The target is a beta-hydroxyacyl-ACP dehydratase from Planctomycetota, a type of enzyme involved in fatty acid synthesis. The sequence shown may be one domain of the protein.

Target sequence: MASTILFDLSAIDLSQTICDSRCLDEFLPQTGPMRQCDRISWISEDRRNCVGIKVVRPDEFWCEHHIKGRPLFPGVLMIESCAQCASWLFRARFPALGFLGFLRCENASFRGQVVPGDTFVILVNEIEATPRRFISNVQGIVNGKLVFEAKITGMAI

The binder is a minibinder of 92 residues.

Starting design: SNSELFIKKLEEAAKEKGVPLLFMGDHMWFLITEEAEKEVEKLADELDAATDEKEKSEIIDKIADVIITNQDYSDVFPGGLFPFFAFYLYNQ

Co-folded model of the target and the binder:
């Protein structure tokens, strides 16, 4: 079934940055090659939606080794990119109470390939959140087209 | 800390049961059933309320056990973990 884009991007300036790479280091434990979100470009007024940006580079660690001769952005890293952005959004609203675990990934759908040179635009819609846990719908968009979506659950343990 | 003890107990339980832990940097992917998620949430709330160190340790053991015995990767790896093991080895 065709899915709809989580929220309207037409009024969002994706060139804006509200949390750059250095800012993300303060929120996310992942650094260096394992950080799969380069910046946050936008957050909604109610702080329930955000847009993250990942520029897929030709020199990333997986490019030569994932599938020989076919450098595709791995699906598991699409999931991780979205999870990092969802984690940022959660932490922007709730102080970390402990370890934040990735407990569920539901209805993962991979609808397109992502290659070096692409910009992977990450949409997060946090549909439930407490200081204990969040549930977020996430989407990856490349060139205006939906290439990945899922529902993820994180929990502070 | 409780988080450090939790990770240690989780690693010990996984080793004992021969169950792989999935790491993506510092993101540990636990991917568990919906029923297990609800149990972990309940136990995590009990852990926050506990003041006795013996009680905290026992609750942490329960959380680790629920996670290790209720893994569910079916939405992400419908063929099981075998394709992931090949990917994992590929990425060292």
């Amino acid at each position: 079934m065709a899915s709809t884009i989580l929220f309207d991007l037409s009024a969002i300036d994706l060139s804006q940055t509200i949390c750059d790479s250095r800012c993300l280091d303060e929120f996310l434990p992942q650094t260096g090659p394992m950080r799969q979100c380069d910046r946050i470009s936008w957050i909604s007024e109610d702080r329930r939606n955000c847009v993250g940006i990942k520029v897929v580079r030709p020199d990333e660690f997986w490019c030569e080794h994932h599938i020989k001769g076919r450098p595709l952005f791995p699906g598991v890293l699409m999931i991780e990119s979205c999870a990092q952005c969802a984690s940022w959004l959660f932490r922007a609203r709730f102080p970390a109470l402990g370890f934040l675990g990735f407990l569920r990934c539901e209805n993962a759908s991979f609808r397109g390939q992502v290659v070096p040179g692409d910009t992977f635009v990450i949409l997060v819609n946090e549909i439930e959140a407490t200081p204990r846990r969040f549930i977020s719908n996430v989407q990856g968009i490349v060139n205006g087209k939906l290439v990945f979506e899922a529902k993820i659950t994180g929990m502070a343990i | 800390s409780n988080s450090e003890l939790f990770i240690k107990k989780l690693e010990e339980a996984a080793k004992e049961k021969g169950v792989p832990l999935l790491f993506m940097g510092d993101h540990m992917w636990f991917l568990i059933t919906e029923e297990a998620e609800k149990e972990v949430e309940k136990l995590a709330d009990e852990l926050d309320a506990a003041t006795d160190e013996k009680e905290k340790s026992e609750i942490i053991d329960k959380i680790a056990d629920v996670i290790i015995t209720n893994q569910d990767y079916s939405d992400v790896f419908p063929g099981g973990l075998f394709p992931f093991f090949a990917f994992y080895l590929y990425n060292q």

The site centers on a target strand running from Phe99 to Glu106. On one side lie the target's helical residues Val76, Ile79 and Glu80, and on the other are Met155, Ile157 and the basic pair Arg132 and Arg133. The starting design lays a long loop along the strand and sets its second helix against the arginines. All structures and outcomes here are computed predictions, with no experimental confirmation. Every replacement is made in the binder, and the starting design is the first running best.

With Ile7 to Leu and Glu34 to Phe, predicted binding comes out about equal to the running best. Leu7, in the first helix, rests on target Phe99 just as isoleucine does. Phe34, in the second helix, lies against target Arg104, which the glutamate only grazes. The added contact brings no evident benefit, and neither replacement is kept.

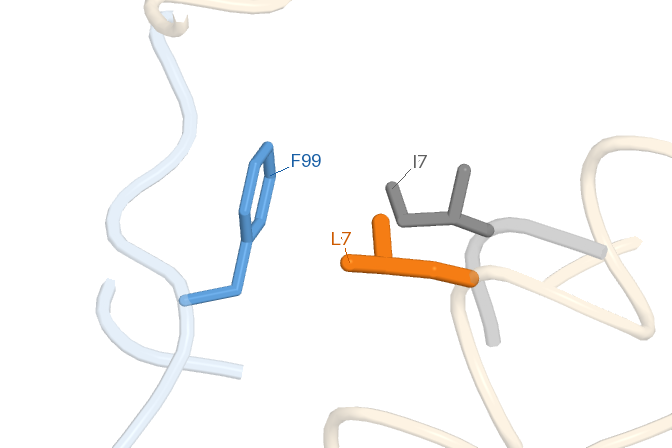
Ile7 to Leu beside target Phe99, with the old side chain in gray, the new one in orange and target residues in blue. In every panel, a dashed line is a polar contact in that particular model; some don't hold up in repeat predictions, and the text doesn't count them.

On the matter of Leu31 to Tyr and Ile63 to Val, predicted binding suffers. In the loop, Leu31 sits against target Phe102 and Arg104. Tyrosine trades these for contact with target Cys105 and a backbone hydrogen bond to Leu103, while the binder's Trp29 loses its packing on target Val76 and Glu80. In the third helix, the shorter Val63 hardly reaches target Ile157. Either loss of fit could be responsible, and both replacements are dropped.

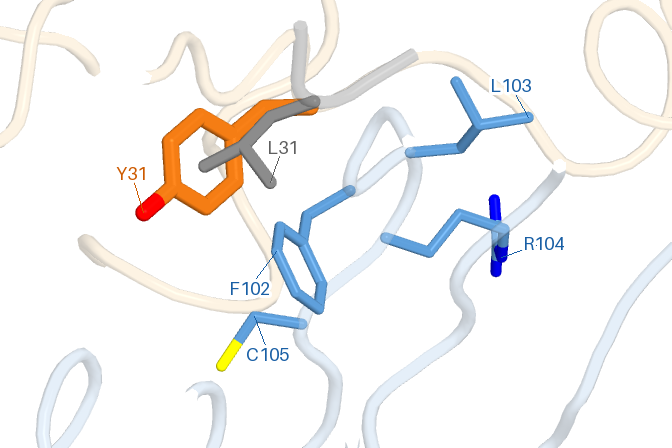
Leu31 to Tyr with target Phe102, Leu103, Arg104 and Cys105.

The variant with Trp29 to Met and Leu31 to Tyr has been compared with the running best, and its predicted binding is worse. Trp29, in the loop, covers target Val76, Ile79, Glu80 and Phe102 and donates a hydrogen bond to Glu80. Methionine has neither the broad ring nor the donor, and reaches only Ile79 and Phe102. Tyr31 again leaves target Phe102 and Arg104 for Cys105. The running best stays as it is.

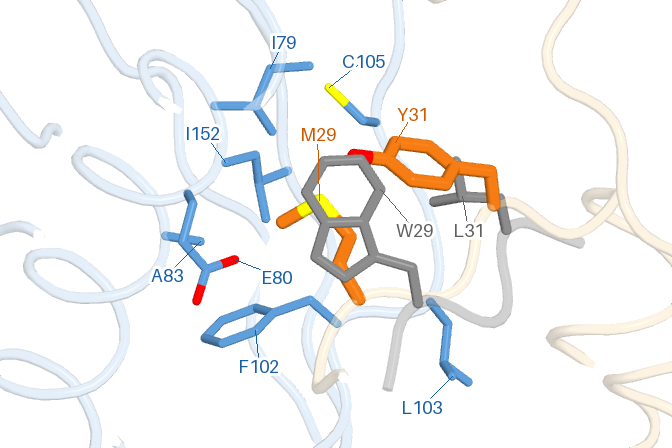
Trp29 to Met and Leu31 to Tyr with target Ile79, Glu80, Phe102, Leu103 and Cys105.

Against the target, Phe30 to Ala with Asp75 to Tyr makes for an essentially unchanged binder in the prediction. Ala30 gives up the ring's contacts with target Phe99 and Leu103 but retains the backbone hydrogen bond to Phe102. Tyr75, in a later loop, leaves target Glu106 and only brushes Arg104 and Cys105. This suggests that the ring at position 30 is dispensable, unless the tyrosine compensates. Neither is carried forward.

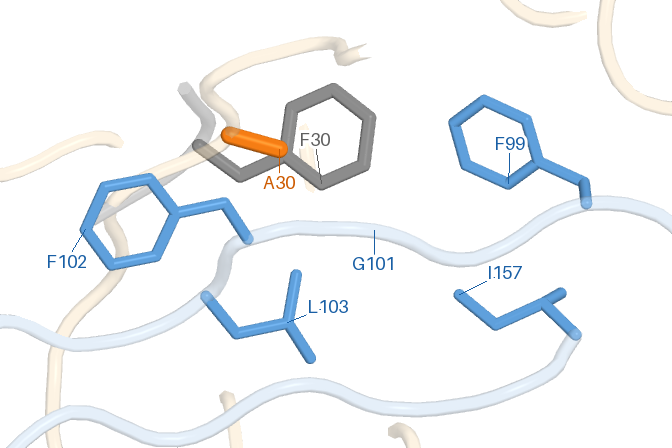
Phe30 to Ala with target Phe99, Gly101, Phe102, Leu103 and Ile157.

The annotation for Met28 to Leu, Asp45 to Gln and Ile67 to Trp is affinity-reducing, as predicted. Leu28 settles on target Phe99 and takes over the backbone bond to Phe102 from the binder's Phe30. Neutral Gln45, in the second helix, loses the aspartate's salt bridge to target Arg132. Trp67, in the third helix, gains contact with target Gly101, Leu103 and Ile157. The rearranged loop and lost charge pair plausibly outweigh that gain, and the set is discarded.

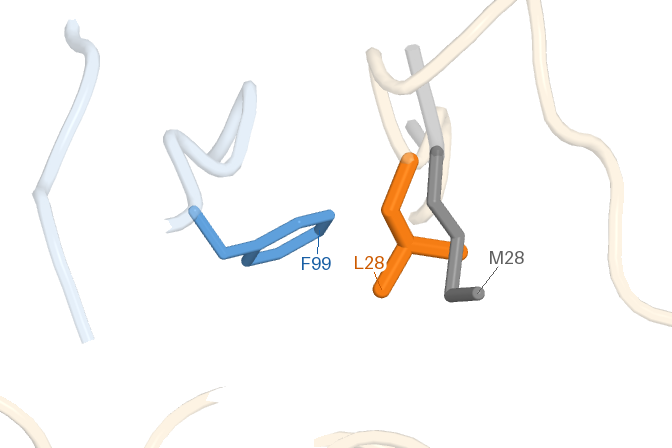
Met28 to Leu beside target Phe99.

Against the target, the variant with Phe6 to Tyr, Glu34 to Asp and Asp48 to Glu is predicted to perform far worse than the running best. Originally, Phe6 in the first helix lies on target Phe99 and Ile157, Glu34 skims Arg104, and Asp48 in the second helix pairs with Arg132. The variant has no reliable modelled placement, so its new contacts cannot be read. A hydroxyl on a nonpolar patch could be costly, but the cause is unresolved. None is kept.

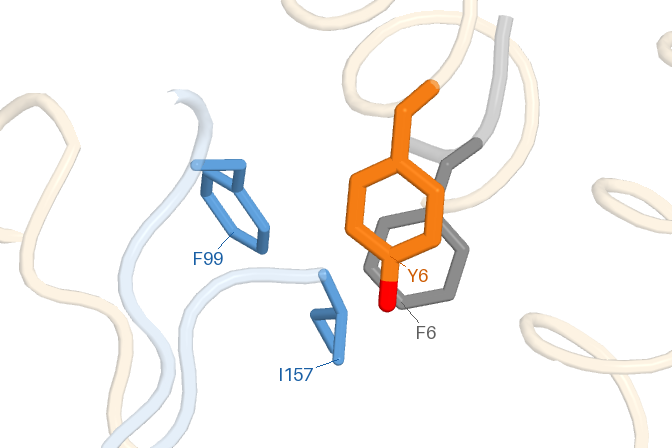
Phe6 to Tyr with target Phe99 and Ile157.

With Glu34 to Asp and Phe87 to Arg, predicted binding comes out weaker than for the running best. Either acid at position 34 makes only marginal contact with target Arg104, and position 87, in the fourth helix, has no lasting target contact with either residue. The binder's Glu41 stops packing against target Arg132, but the contacts explain little. Both are dropped.

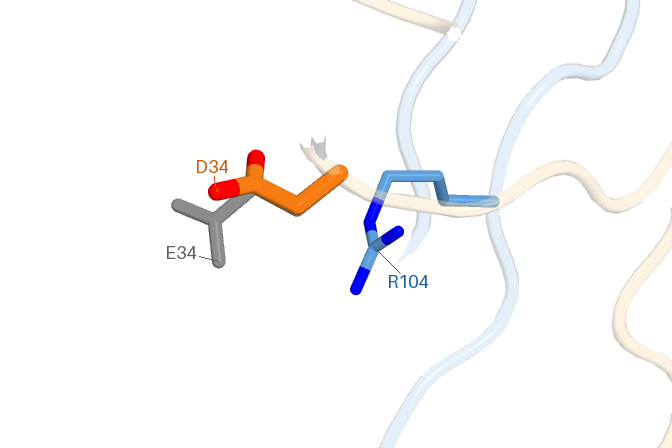
Glu34 to Asp beside target Arg104.

On the matter of Met28 to Tyr, Trp29 to Leu and Ala44 to Glu, modelled binding suffers. The binder shifts on the target. Tyr28 gains packing on target Phe99 and a backbone bond to Phe102. Glu44, in the second helix, forms a salt bridge with target Arg133 but loses the alanine's backbone bond to Arg132. Leu29 retains only target Phe102 of the tryptophan's partners, a likely contributor to the decline. The running best is unchanged.

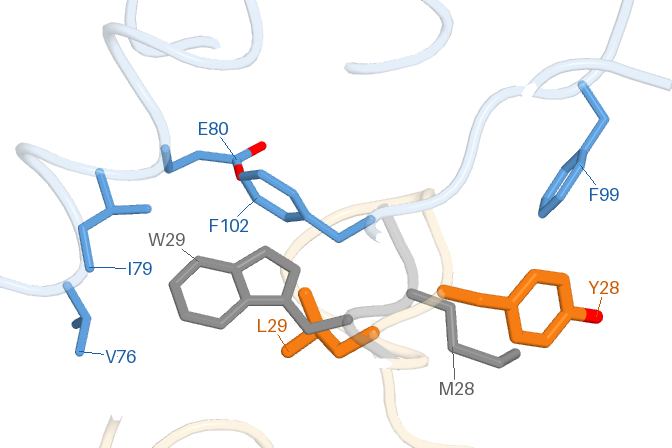
Trp29 to Leu and Met28 to Tyr with target Val76, Ile79, Glu80, Phe99 and Phe102.

The variant with His27 to Asp and Met28 to Pro has been compared with the running best, and its predicted binding is better. Asp27 preserves the histidine's hydrogen bond and packing with target Gln30. It loses the contacts with target Glu80, Ala83 and Gln84, and puts a like charge near Glu80. Pro28 makes no consistent target contact, where methionine made only faint ones. The contacts do not explain the gain, though proline may stiffen the loop in a useful shape. Both enter the running best.

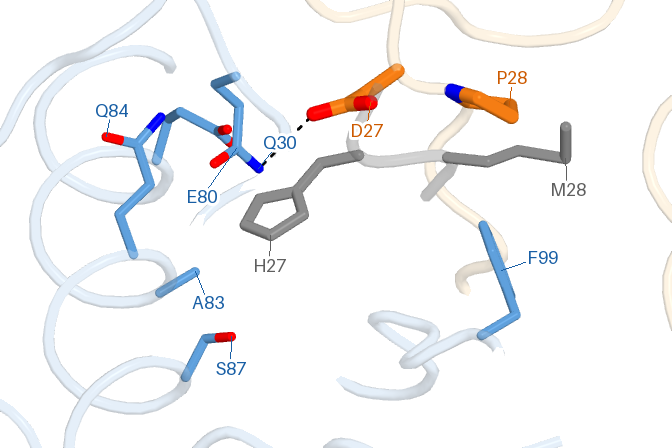
His27 to Asp and Met28 to Pro with target Gln30, Glu80, Ala83, Gln84 and Phe99.

Against the target, Phe30 to Asp with Phe84 to Glu makes for a better predicted binder. Asp30 sheds the ring's contacts with target Phe99, Gly101 and Leu103 while holding the backbone bond to Phe102. Next door, the binder's Leu31 extends onto target Leu103 and Cys105. Position 84, in the fourth helix, stays clear of the target before and after. The loop may seat more closely, but neither replacement can take sole credit. Both are carried forward.

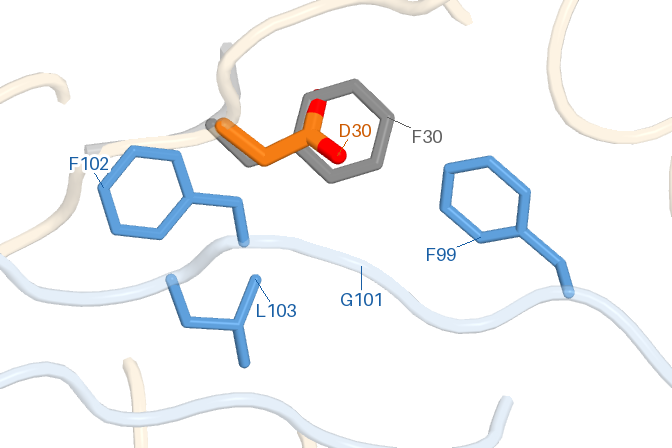
Phe30 to Asp with target Phe99, Gly101, Phe102 and Leu103.

The annotation for Met24 to Phe, Asp75 to Glu and Tyr88 to Met is roughly affinity-neutral in the prediction. In the loop, Phe24 exchanges the methionine's contacts with target Met34 and Val76 for Leu77, and still touches Glu80. The longer Glu75 stays on target Glu106 and adds a hydrogen bond to the backbone of Asn107. Met88, in the fourth helix, loses a faint contact with target His65. The changes seem to balance, and none is kept.

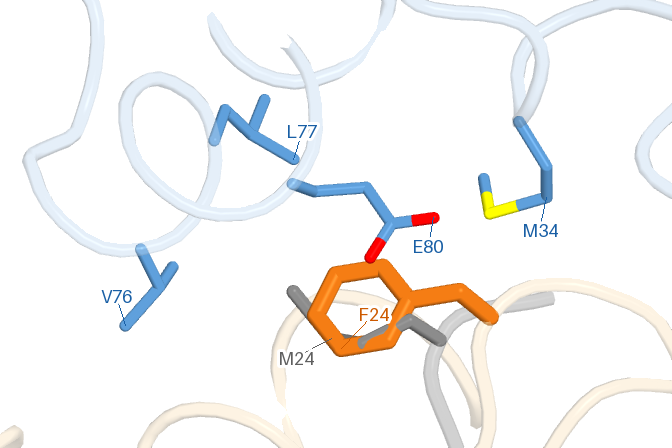
Met24 to Phe with target Met34, Val76, Leu77 and Glu80.

Against the target, the variant with Trp29 to Val and Leu31 to Val is predicted to perform far worse than the running best. The two original side chains together cover target Val76, Ile79, Glu80 and the strand from Phe102 to Cys105. With valines, no dependable bound arrangement emerges. Short, branched side chains probably cannot fill this surface, and both are discarded.

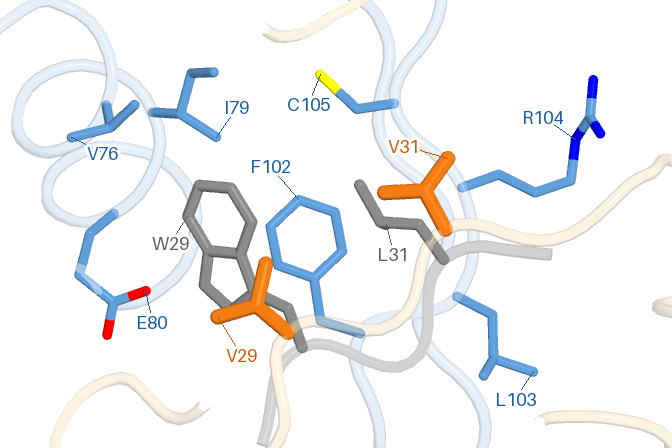
Trp29 to Val and Leu31 to Val with target Val76, Ile79, Glu80 and Phe102 through Cys105.

With Phe6 to Leu, Asp30 to Leu and Tyr73 to Phe, predicted binding comes out stronger than for the running best. Leu6 keeps the contacts with target Phe99 and Ile157. Leu30 restores nonpolar packing on target Phe99 and Leu103, which aspartate lacks, and keeps the backbone bond to Phe102. Loop position 73 has no regular target contact either way. Leucine may cover this patch without crowding the loop as phenylalanine might, though its effect is not isolated. All three join the running best.

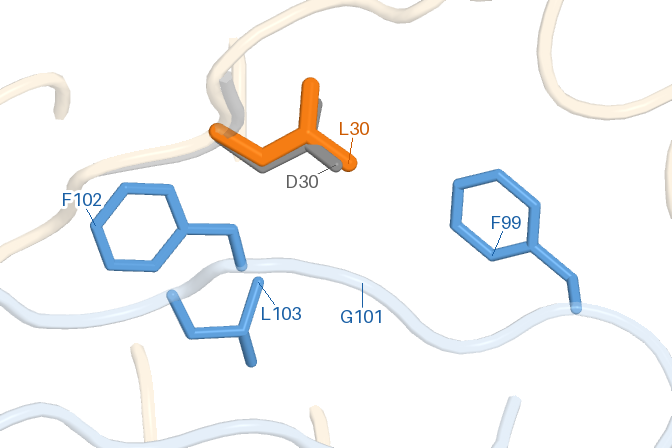
Asp30 to Leu with target Phe99, Gly101, Phe102 and Leu103.

On the matter of Met24 to Phe and Asp75 to Glu, now without the change at position 88, predicted binding is largely unaffected. Phe24 keeps target Met34, leaves Val76 and gains Gln36, Leu77 and Glu80. Glu75 turns light contacts into packing on target Glu106 and a hydrogen bond to the Asn107 backbone. Extra contacts at these positions again bring no clear gain, and the pair is not kept.

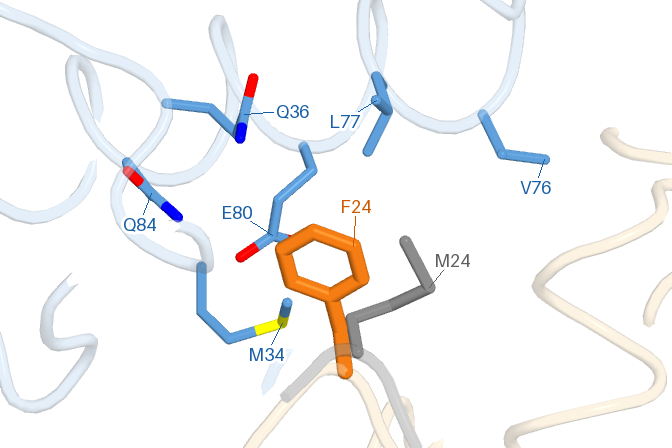
Met24 to Phe with target Met34, Gln36, Val76, Leu77, Glu80 and Gln84.

The variant with Asp26 to Gly, Tyr90 to Asn and Asn91 to Ser has been compared with the running best, and its predicted binding is better. Gly26 just grazes target Pro29, where the aspartate by now has no stable contact. Positions 90 and 91, in the fourth helix, stay off the target. The binder's Met24 gains a backbone hydrogen bond to target Gln30, perhaps because glycine lets the loop turn more freely. All three are carried forward.

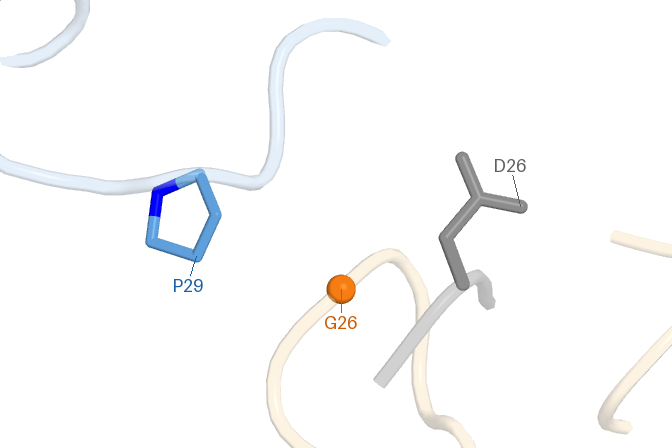
Asp26 to Gly beside target Pro29.

Against the target, Leu31 to Val with Glu37 to Asn makes for a far worse predicted binder. Val31 hardly reaches target Phe102, Leu103 and Arg104, all of which leucine packs against. Asn37, in the second helix, still touches target Arg104 but lacks the charge for the glutamate's salt bridge. Weakening both holds on that arginine probably contributes to the large drop. Neither is kept.

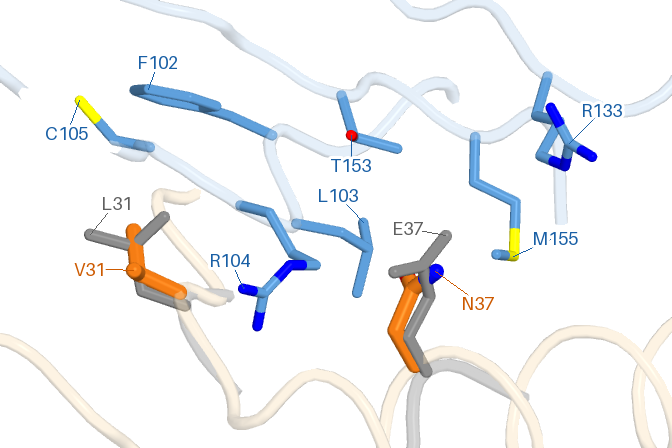
Leu31 to Val and Glu37 to Asn with target Phe102, Leu103, Arg104, Cys105 and Met155.

The overall best design carries Phe6 to Leu, Asp26 to Gly, His27 to Asp, Met28 to Pro, Phe30 to Leu, Tyr73 to Phe, Phe84 to Glu, Tyr90 to Asn and Asn91 to Ser. It is predicted to bind far better than the start, with a confidently modelled interface.

Final design: SNSELLIKKLEEAAKEKGVPLLFMGGDPWLLITEEAEKEVEKLADELDAATDEKEKSEIIDKIADVIITNQDFSDVFPGGLFPEFAFYLNSQ

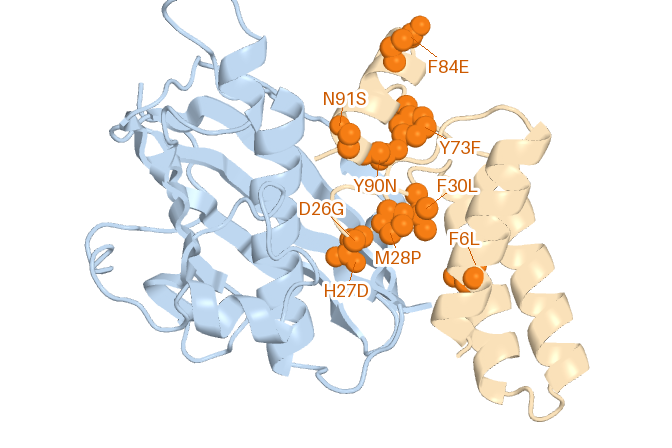
The final complex, with the target in pale blue, the binder in pale orange and side chains that differ from the start as orange spheres.

The predictions favor a binder whose loop pairs with the target strand, through backbone bonds from binder positions 30 and 32 to target Phe102 and Leu103. Binder Trp29 supplies a broad ring and a hydrogen bond donor for target Glu80, and Leu31 fits against Phe102 through Arg104. Position 30 tolerates varied side chains, with leucine in the best design. Leading into this stretch, the favored sequence is Gly26, Asp27 and Pro28, and in the final model Asp27 forms a salt bridge with target Arg91.

Around the loop, the favored design places nonpolar binder residues at 6, 7, 40 and 63 over target Phe99 and Ile157. It meets the target's arginines with acids: Glu37 for Arg104, Glu41 for Arg133, and Asp45 and Asp48 for Arg132. Because replacements always came in groups, single effects remain inferences. With that limit, the predictions argue against smaller side chains at binder position 29, tyrosine or valine at 31, and neutralizing 37 or 45, and they show little reward for added bulk at 24, 34 or 75.